# Minibinder mutations against a PIN domain-containing protein

The target is a PIN domain-containing protein from Bacteria candidate phyla.

Target sequence: MLKVVLDTNQLVSSLLSTRGLQRQLIDAWRQRAFLLLLVPGQIDELAEILSRPKIKKRYRIDPRDREAFLQLFRLDTVLLPHMTAPGVCRDPDDDYLLGCAAAGRADYLVTGDEDLLSIGRYRDVTILSARDFLAIIAR

Starting binder sequence: MPNYTPEDLKELIRLLFRILKLFEKRGLPAAVRNRRDGRRIEIKIDVEGQEIDLGSEDPEELFEALRKIAEELAQ

Predicted starting complex, target first:
């Protein structure tokens, strides 16, 4: 089964989108099309983002919805260990994400970040967009 | 109806990350897969190809087992 890291913006977009590529990502995961690997701190980061007043207002997220979203990622996932940053990316957060993905032997890192996408591949990890990833698993 | 409440799942994730951090301090990187199978939660801790398998329908039973592992690692 493919092992995939989604960056946190992909996780947020997957929860908040009603249609489109991001919704297709979460649906594919729930159908067990891939194994979701979680980097340390991602669940906490997601919880913080979903509690922001601007996000709660715009998407009408109440406490029950927020908790329900977080529960989706607490089960049926692989929790990765903390790893030191490899020094490949300018942004330390991207560097950490990529380092954990490589140490966890992810097949793919799915991101919309142009800096990560421009790297393309690091060790055995292929970095690609949600669109390209969904095209691969649709075959 | 389910034995595991949302608060139980929060605690589960916290314990699992604590165990991963304790393994890392020993130089033994690990990964944890958690899975729900009905009312049972199964945990597989993979430490460089060696697996520790745990599981229970009862949150307190699972937490006790995980806390014992954490205590062993902390010594």
């Amino acid at each position: 089964m493919l092992k995939v890291v989604l960056d946190t913006n992909q996780l947020v977009s997957s929860l908040l989108s009603t249609r489109g590529l991001q919704r297709q990502l979460i649906d594919a995961w729930r159908q067990r099309a891939f194994l979701l690997l979680l980097v340390p701190g991602q669940i906490d980061e997601l919880a913080e983002i979903l509690s922001r007043p601007k996000i709660k207002k715009r998407y009408r997220i109440d406490p029950r919805d927020r908790e329900a979203f977080l529960q989706l990622f607490r089960l049926d996932t692989v929790l990765l260990p903390h790893m030191t940053a490899p020094g490949v990316c300018r942004d330390p957060d991207d560097d950490y994400l990529l380092g954990c993905a490589a140490a966890g032997r992810a097949d793919y890192l799915v991101t919309g970040d142009e800096d990560l996408l421009s790297i393309g591949r690091y060790r055995d990890v292929t970095i690609l967009s949600a669109r390209d990833f969904l095209a691969i698993i649709a075959r | 109806m389910p034995n595991y409440t949302p608060e139980d799942l929060k605690e589960l994730i916290r314990l699992l990350f604590r165990i991963l951090k304790l393994f890392e301090k020993r130089g033994l990187p690990a990964a944890v897969r958690n899975r729900r199978d009905g009312r049972r939660i199964e945990i597989k801790i993979d430490v460089e190809g060696q697996e520790i398998d745990l599981g229970s329908e009862d949150p307190e039973e699972l937490f006790e087992a995980l806390r014992k592992i954490a205590e062993e690692l902390a010594q």

Every structure and outcome here reflects a computed prediction of the interface, not a laboratory measurement.

## Candidate 1: N34L

Consider N34L, in the binder's first strand. N34 hydrogen-bonds to the backbone of target R74, D76 and T77 and rests against L75. Relative to the template (the best design so far, here the starting binder), predicted affinity is neither clearly raised nor lowered, and the mutation is not kept.

The pose shifts: L34 retains the backbone bond to target T77 and meets target F73, as do binder L9 and I13. This new nonpolar packing may offset the lost hydrogen bonds.

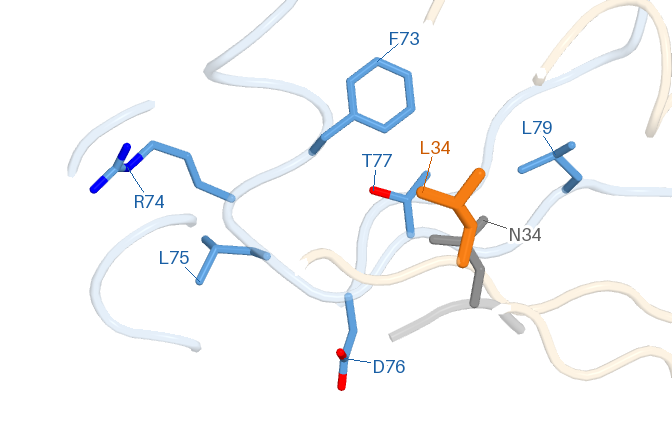
Binder N34L, with the old side chain in gray, the new one in orange, and target F73, R74, L75, D76, T77 and L79 in blue. In every panel, a dashed line is a polar contact in that particular model; some don't hold up in repeat predictions, and the text doesn't count them.

## Candidate 2: E24Y/A30L/R35L

The binder receives E24Y/A30L/R35L. E24, in the first helix, lies against target H82, while loop residue A30 grazes target P81 and strand residue R35 grazes target D76. The predicted outcome for binding is a decline.

No reliable pose emerges. All three positions become more hydrophobic, but their effects cannot be separated.

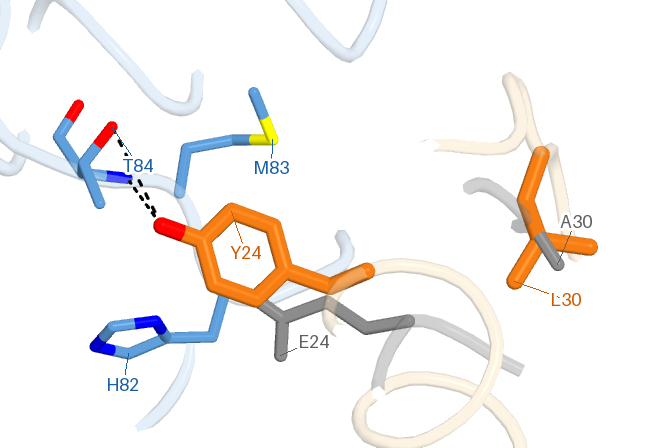
Binder E24Y and A30L with target H82, M83 and T84.

## Candidate 3: I13Q/A31W/I41Y

Binder I13, in the first helix, contacts target R74. Loop residue A31 brushes target V78 and L79, and I41, in the second strand, meets target L75. Following I13Q/A31W/I41Y, computed affinity decreases relative to the template.

The binder's placement becomes uncertain. A polar residue at 13 could weaken packing, or the added rings could crowd the interface.

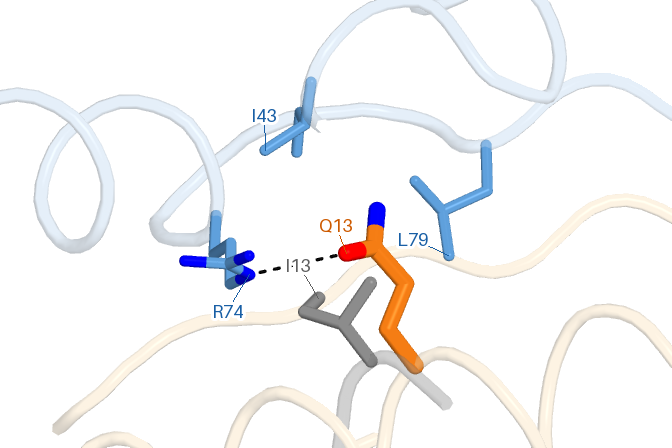
Binder I13Q with target I43, R74 and L79.

## Candidate 4: F17L

F17, in the binder's first helix, sits against target P40 and L79. Against the template, F17L is predicted to make a poorer binder.

The complex cannot be modelled with confidence. Leucine is still hydrophobic, so the reach and flat face of the phenyl ring probably matter for covering these two nonpolar target residues.

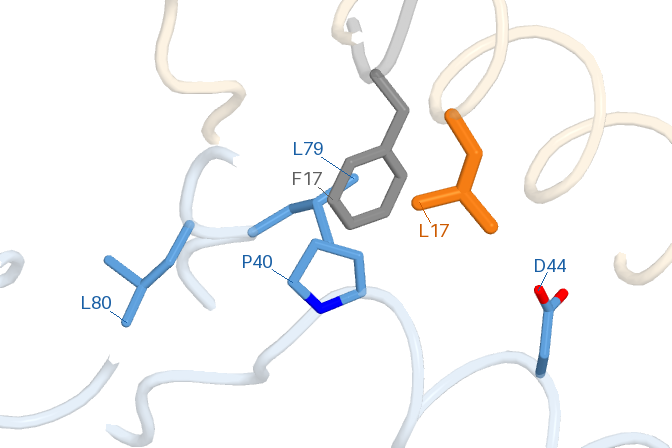
Binder F17L with target P40, D44, L79 and L80.

## Candidate 5: A30Q/R35Q/I41M

Consider A30Q/R35Q/I41M. Binder A30 and R35 only skim target P81 and D76, respectively, while binder I41 leans on target L75. Relative to the template, predicted affinity is lowered.

There is no dependable pose to inspect, so the contacts offer no explanation and single out none of the mutations.

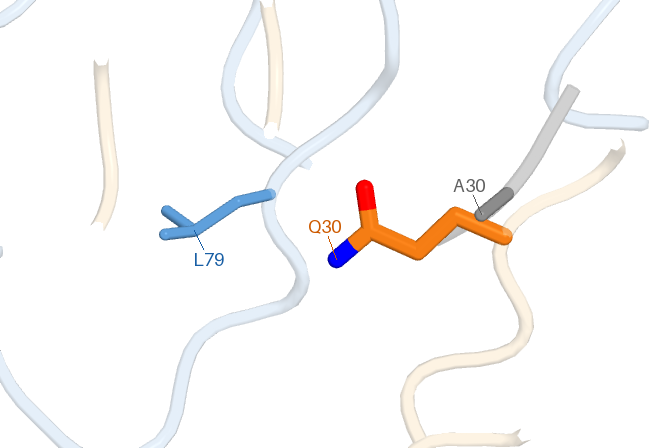
Binder A30Q, laid onto the template's pose, with target L79.

## Candidate 6: F17L/L20R/E24L

The binder's first helix is changed by F17L/L20R/E24L. F17 covers target P40 and L79, L20 also touches target L79, and E24 meets target H82. The expected outcome for binding is a decline.

The new contacts are unresolved. F17L is already unfavorable alone, and a charge beside target L79 may add a cost, though this candidate does not isolate it.

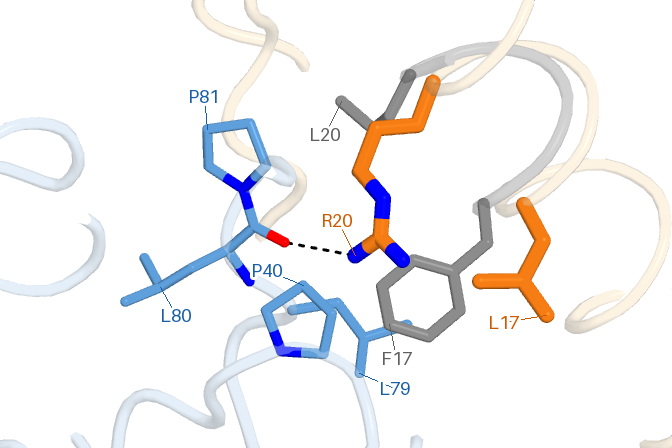
Binder L20R and F17L with target P40, L79, L80 and P81.

## Candidate 7: L9K

L9, early in the binder's first helix, touches target Q71 and L75. Following L9K, predicted affinity increases, and this candidate becomes the template.

K9 still rests on target L75, now joined by binder L12 and I13, and binder L20 reaches target P40. Binder P6, K10 and L16 lose their contacts with target Q71, R74 and L79, respectively. Lysine offers a hydrocarbon stem with a charged tip, which may suit this partly polar spot and let the helix settle differently.

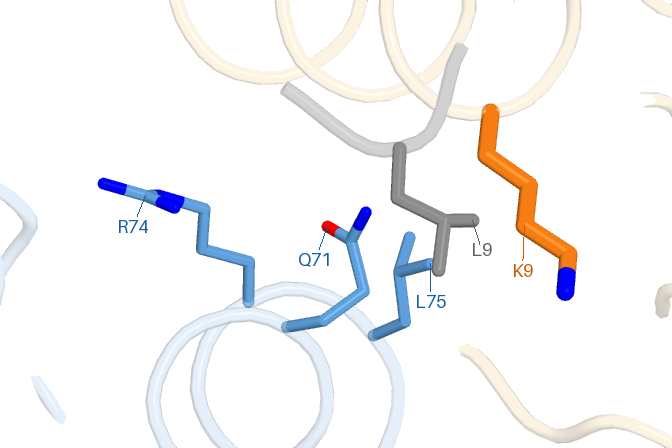
Binder L9K with target Q71, R74 and L75.

## Candidate 8: A31P

A31, just before the binder's first strand, lightly touches target V78, L79 and L80. Against the template, which now carries K9, A31P is predicted to make a much poorer binder.

No trustworthy pose results. Proline restricts the backbone and removes an amide hydrogen, but the contacts do not show whether either matters here.

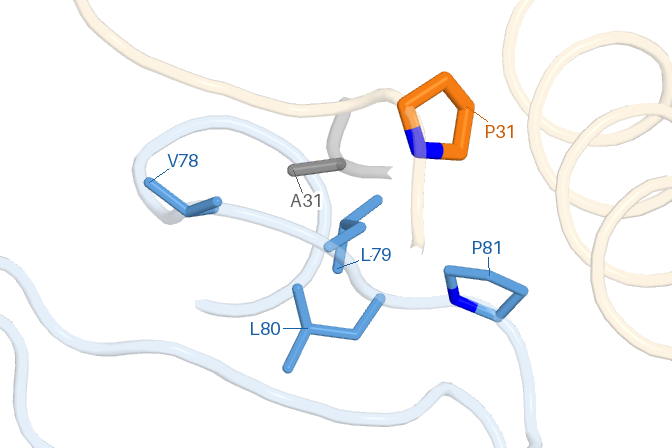
Binder A31P, laid onto the template's pose, with target V78, L79, L80 and P81.

## Candidate 9: R36M

Consider R36M, in the binder's first strand, where R36 makes no consistent contact with the target in the current template. Predicted affinity is sharply lowered.

The binder can no longer be placed reliably. With no steady arginine contact to lose, the drop is unexplained.

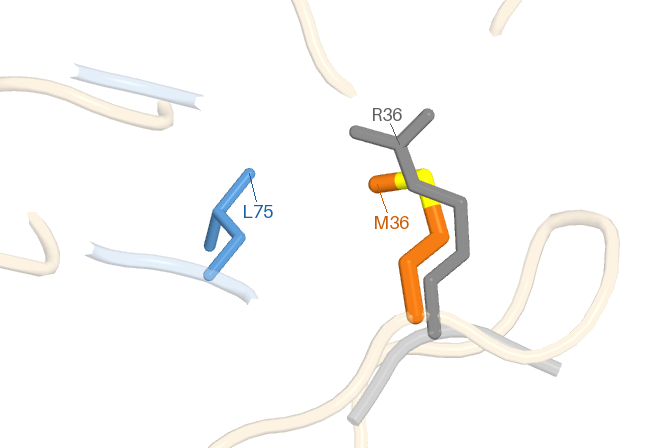
Binder R36M with target L75.

## Candidate 10: N34V

The binder receives N34V. N34 hydrogen-bonds to the backbone of target R74 and D76 and touches L75. The computed outcome for binding is a large decline.

The pose is uncertain. Valine has no side-chain hydrogen bonds to offer, but neither does leucine, which is tolerated in the starting binder. Valine may be too short to find the substitute packing on target F73, although the templates also differ.

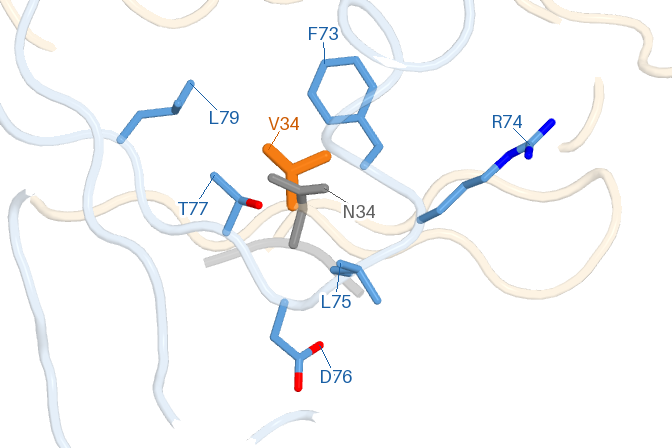
Binder N34V with target F73, R74, L75, D76, T77 and L79.

## Candidate 11: P6E/A31P/R36M

Binder P6, in the first helix, and R36, in the first strand, have no persistent target contacts, while A31 grazes target V78, L79 and L80. Following P6E/A31P/R36M, predicted affinity increases greatly, and all three mutations join K9 in the template.

E6 hydrogen-bonds to target Q71, and P31 lies against target L80. M36 rests on target L75 and makes a backbone hydrogen bond to target D76. Binder P29 gains target M83 and A103, while A30 loosens its contact with target P81.

A carboxylate suits the glutamine amide, and proline and methionine suit the leucines. Yet A31P and R36M are each strongly unfavorable alone, so the mutations appear to depend on their context. P6E is not tested alone and cannot take sole credit.

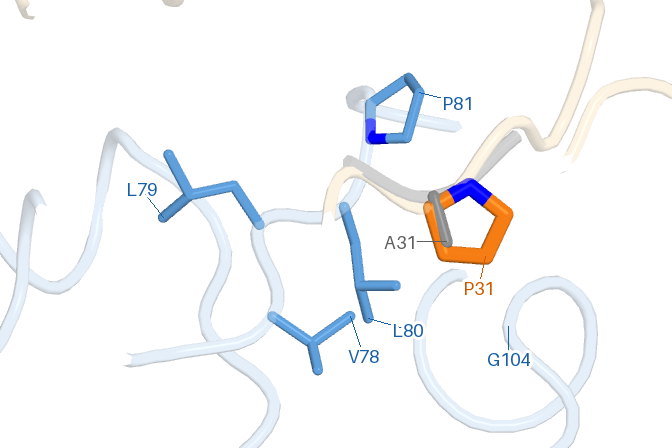
Binder A31P with target V78, L79, L80, P81 and G104.

## Candidate 12: M36I

Binder M36 touches target L75 and has a backbone hydrogen bond to target D76. Against the template, M36I is predicted to make a better binder, and it is carried forward.

I36 makes the same contacts, so they do not explain the gain. Isoleucine is less flexible than methionine and favors strands, which may steady this segment against the target.

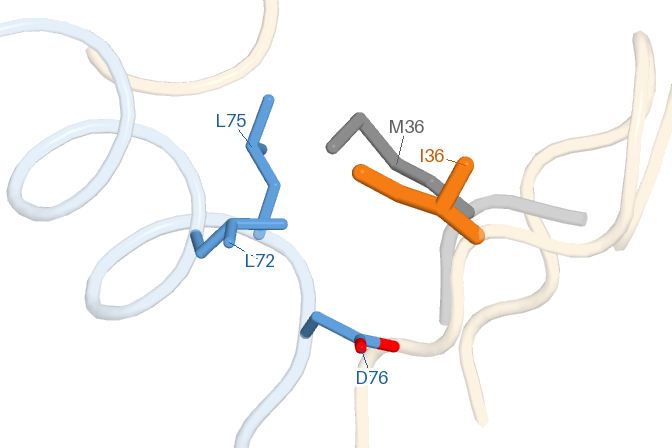
Binder M36I with target L72, L75 and D76.

## Candidate 13: A30S

Consider A30S, in the binder loop, where alanine makes only glancing contact with target L79 and P81. Relative to the template, expected affinity is greatly lowered.

No convincing pose is found. A hydroxyl may be poorly accommodated beside these nonpolar residues, or may disturb the loop between binder P29 and P31.

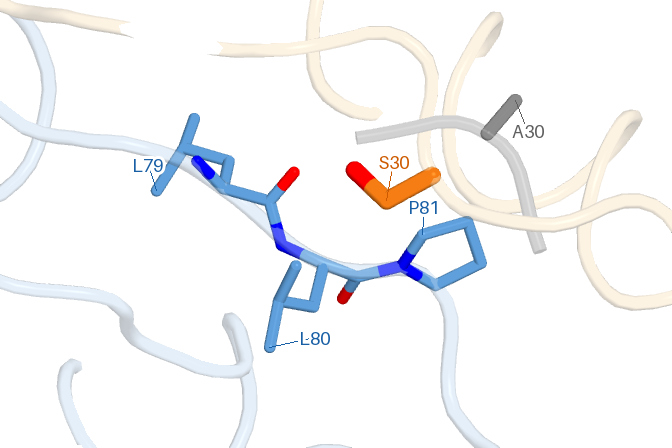
Binder A30S, laid onto the template's pose, with target L79, L80 and P81.

## Candidate 14: L20K/G27D/N34W

The binder is changed by L20K/G27D/N34W. L20 nestles among target P40, L79, L80 and P81, and loop residue G27 skims target M83. N34 bonds to the backbone of target R74 and T77 and touches L75. The predicted outcome for binding is a steep decline.

The binder adopts a different pose. K20 now touches target L75 and bonds to its backbone, and D27 has no stable partner. W34 lies on target F69, L72 and F73 and bonds to the L72 backbone. A charge in the hydrophobic patch or the bulk of tryptophan could each displace the original arrangement.

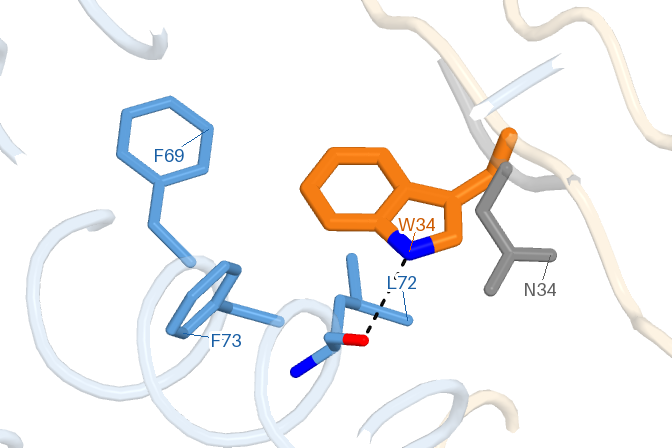
Binder N34W, with the old binder laid onto the new pose, beside target F69, L72 and F73.

## Candidate 15: N34V

N34V is now made in the template carrying E6, K9, P31 and I36, where N34 holds the backbone of target R74 and T77 and touches L75. Following the mutation, modelled affinity decreases sharply.

Again no pose is reliable. The contacts gained elsewhere apparently cannot compensate for a short, branched, nonpolar side chain facing the target's backbone.

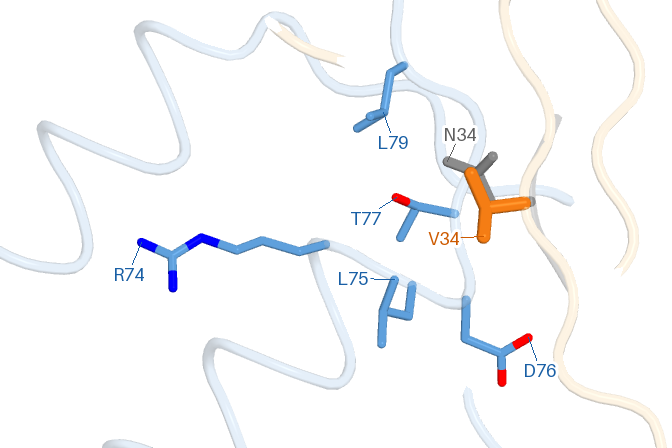
Binder N34V with target R74, L75, D76, T77 and L79.

## Candidate 16: P31D

P31, in the binder loop, rests on target L80. Against the template, P31D is predicted to make a far poorer binder.

Its placement is unresolved. Aspartate frees the backbone and brings a charge to a nonpolar surface. Since earlier templates dock with alanine here, the charge is the likelier problem.

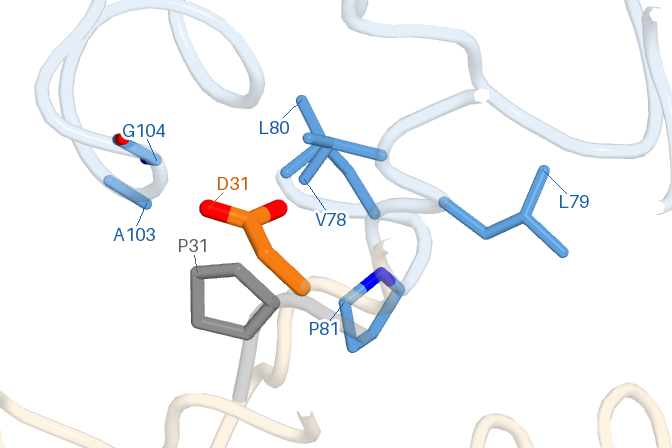
Binder P31D, laid onto the template's pose, with target V78, L79, L80, P81, A103 and G104.

## Candidate 17: L28V

Consider L28V, in the binder loop, where leucine just reaches target P81 and M83. Relative to the template, predicted affinity is lowered.

V28 keeps no regular contact with the target. The shorter side chain probably falls out of reach, and its branching may also alter the loop.

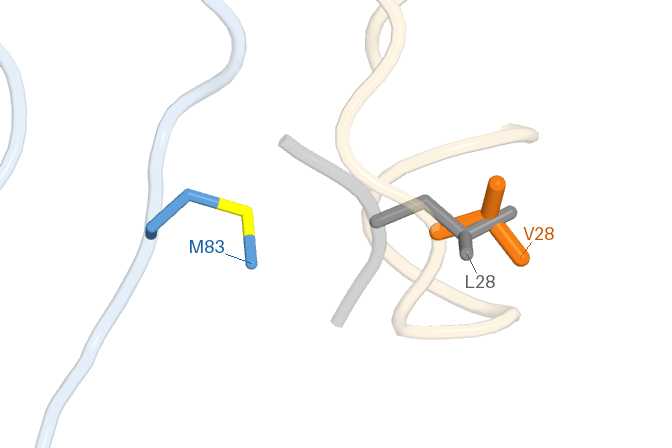
Binder L28V with target M83.

## The final design

Candidate 12 is the best overall, carrying P6E/L9K/A31P/R36I relative to the start. It is predicted to bind far better than the starting binder, with a confidently modelled interface.

Final binder sequence: MPNYTEEDKKELIRLLFRILKLFEKRGLPAPVRNRIDGRRIEIKIDVEGQEIDLGSEDPEELFEALRKIAEELAQ

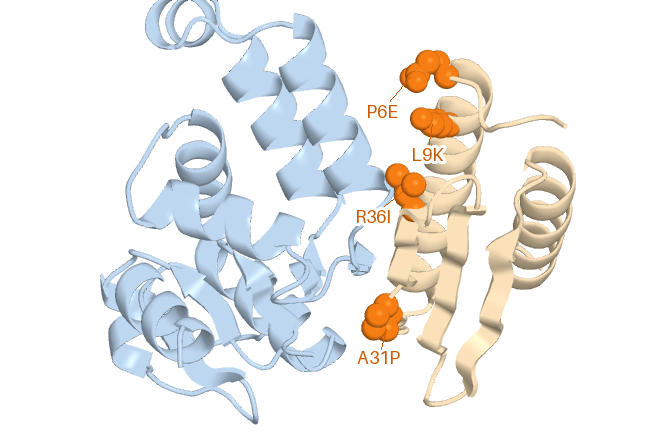
The whole final complex, with the target in pale blue, the binder in pale orange and the side chains that differ from the start as orange spheres.

## What the target wants from a binder

The predictions favor a binder strand that pairs with the target's backbone, through V32 to target L79 and N34 to target T77. Asparagine at 34 also bonds to the backbone of target R74. Leucine is tolerated there in the starting binder, with a shifted pose, whereas valine is strongly disfavored.

Nonpolar packing flanks this pairing. Binder F17 and L20 cover target P40 and L79, with phenylalanine preferred to leucine at 17. Binder L12, I13, I36 and K9 surround target L75, with isoleucine preferred to methionine at 36. Polar groups fit near target Q71, which hydrogen-bonds to both E6 and K9 in the final binder.

In the binder loop, the predictions favor nonpolar residues: leucine at 28, alanine at 30, P29 against target M83 and A103, and P31 against target L80. They disfavor a shorter side chain at 28, a hydroxyl at 30 and a negative charge at 31. They also warn against separating mutations that work together, since A31P and R36M each lower predicted affinity alone yet belong to a large gain when combined with P6E.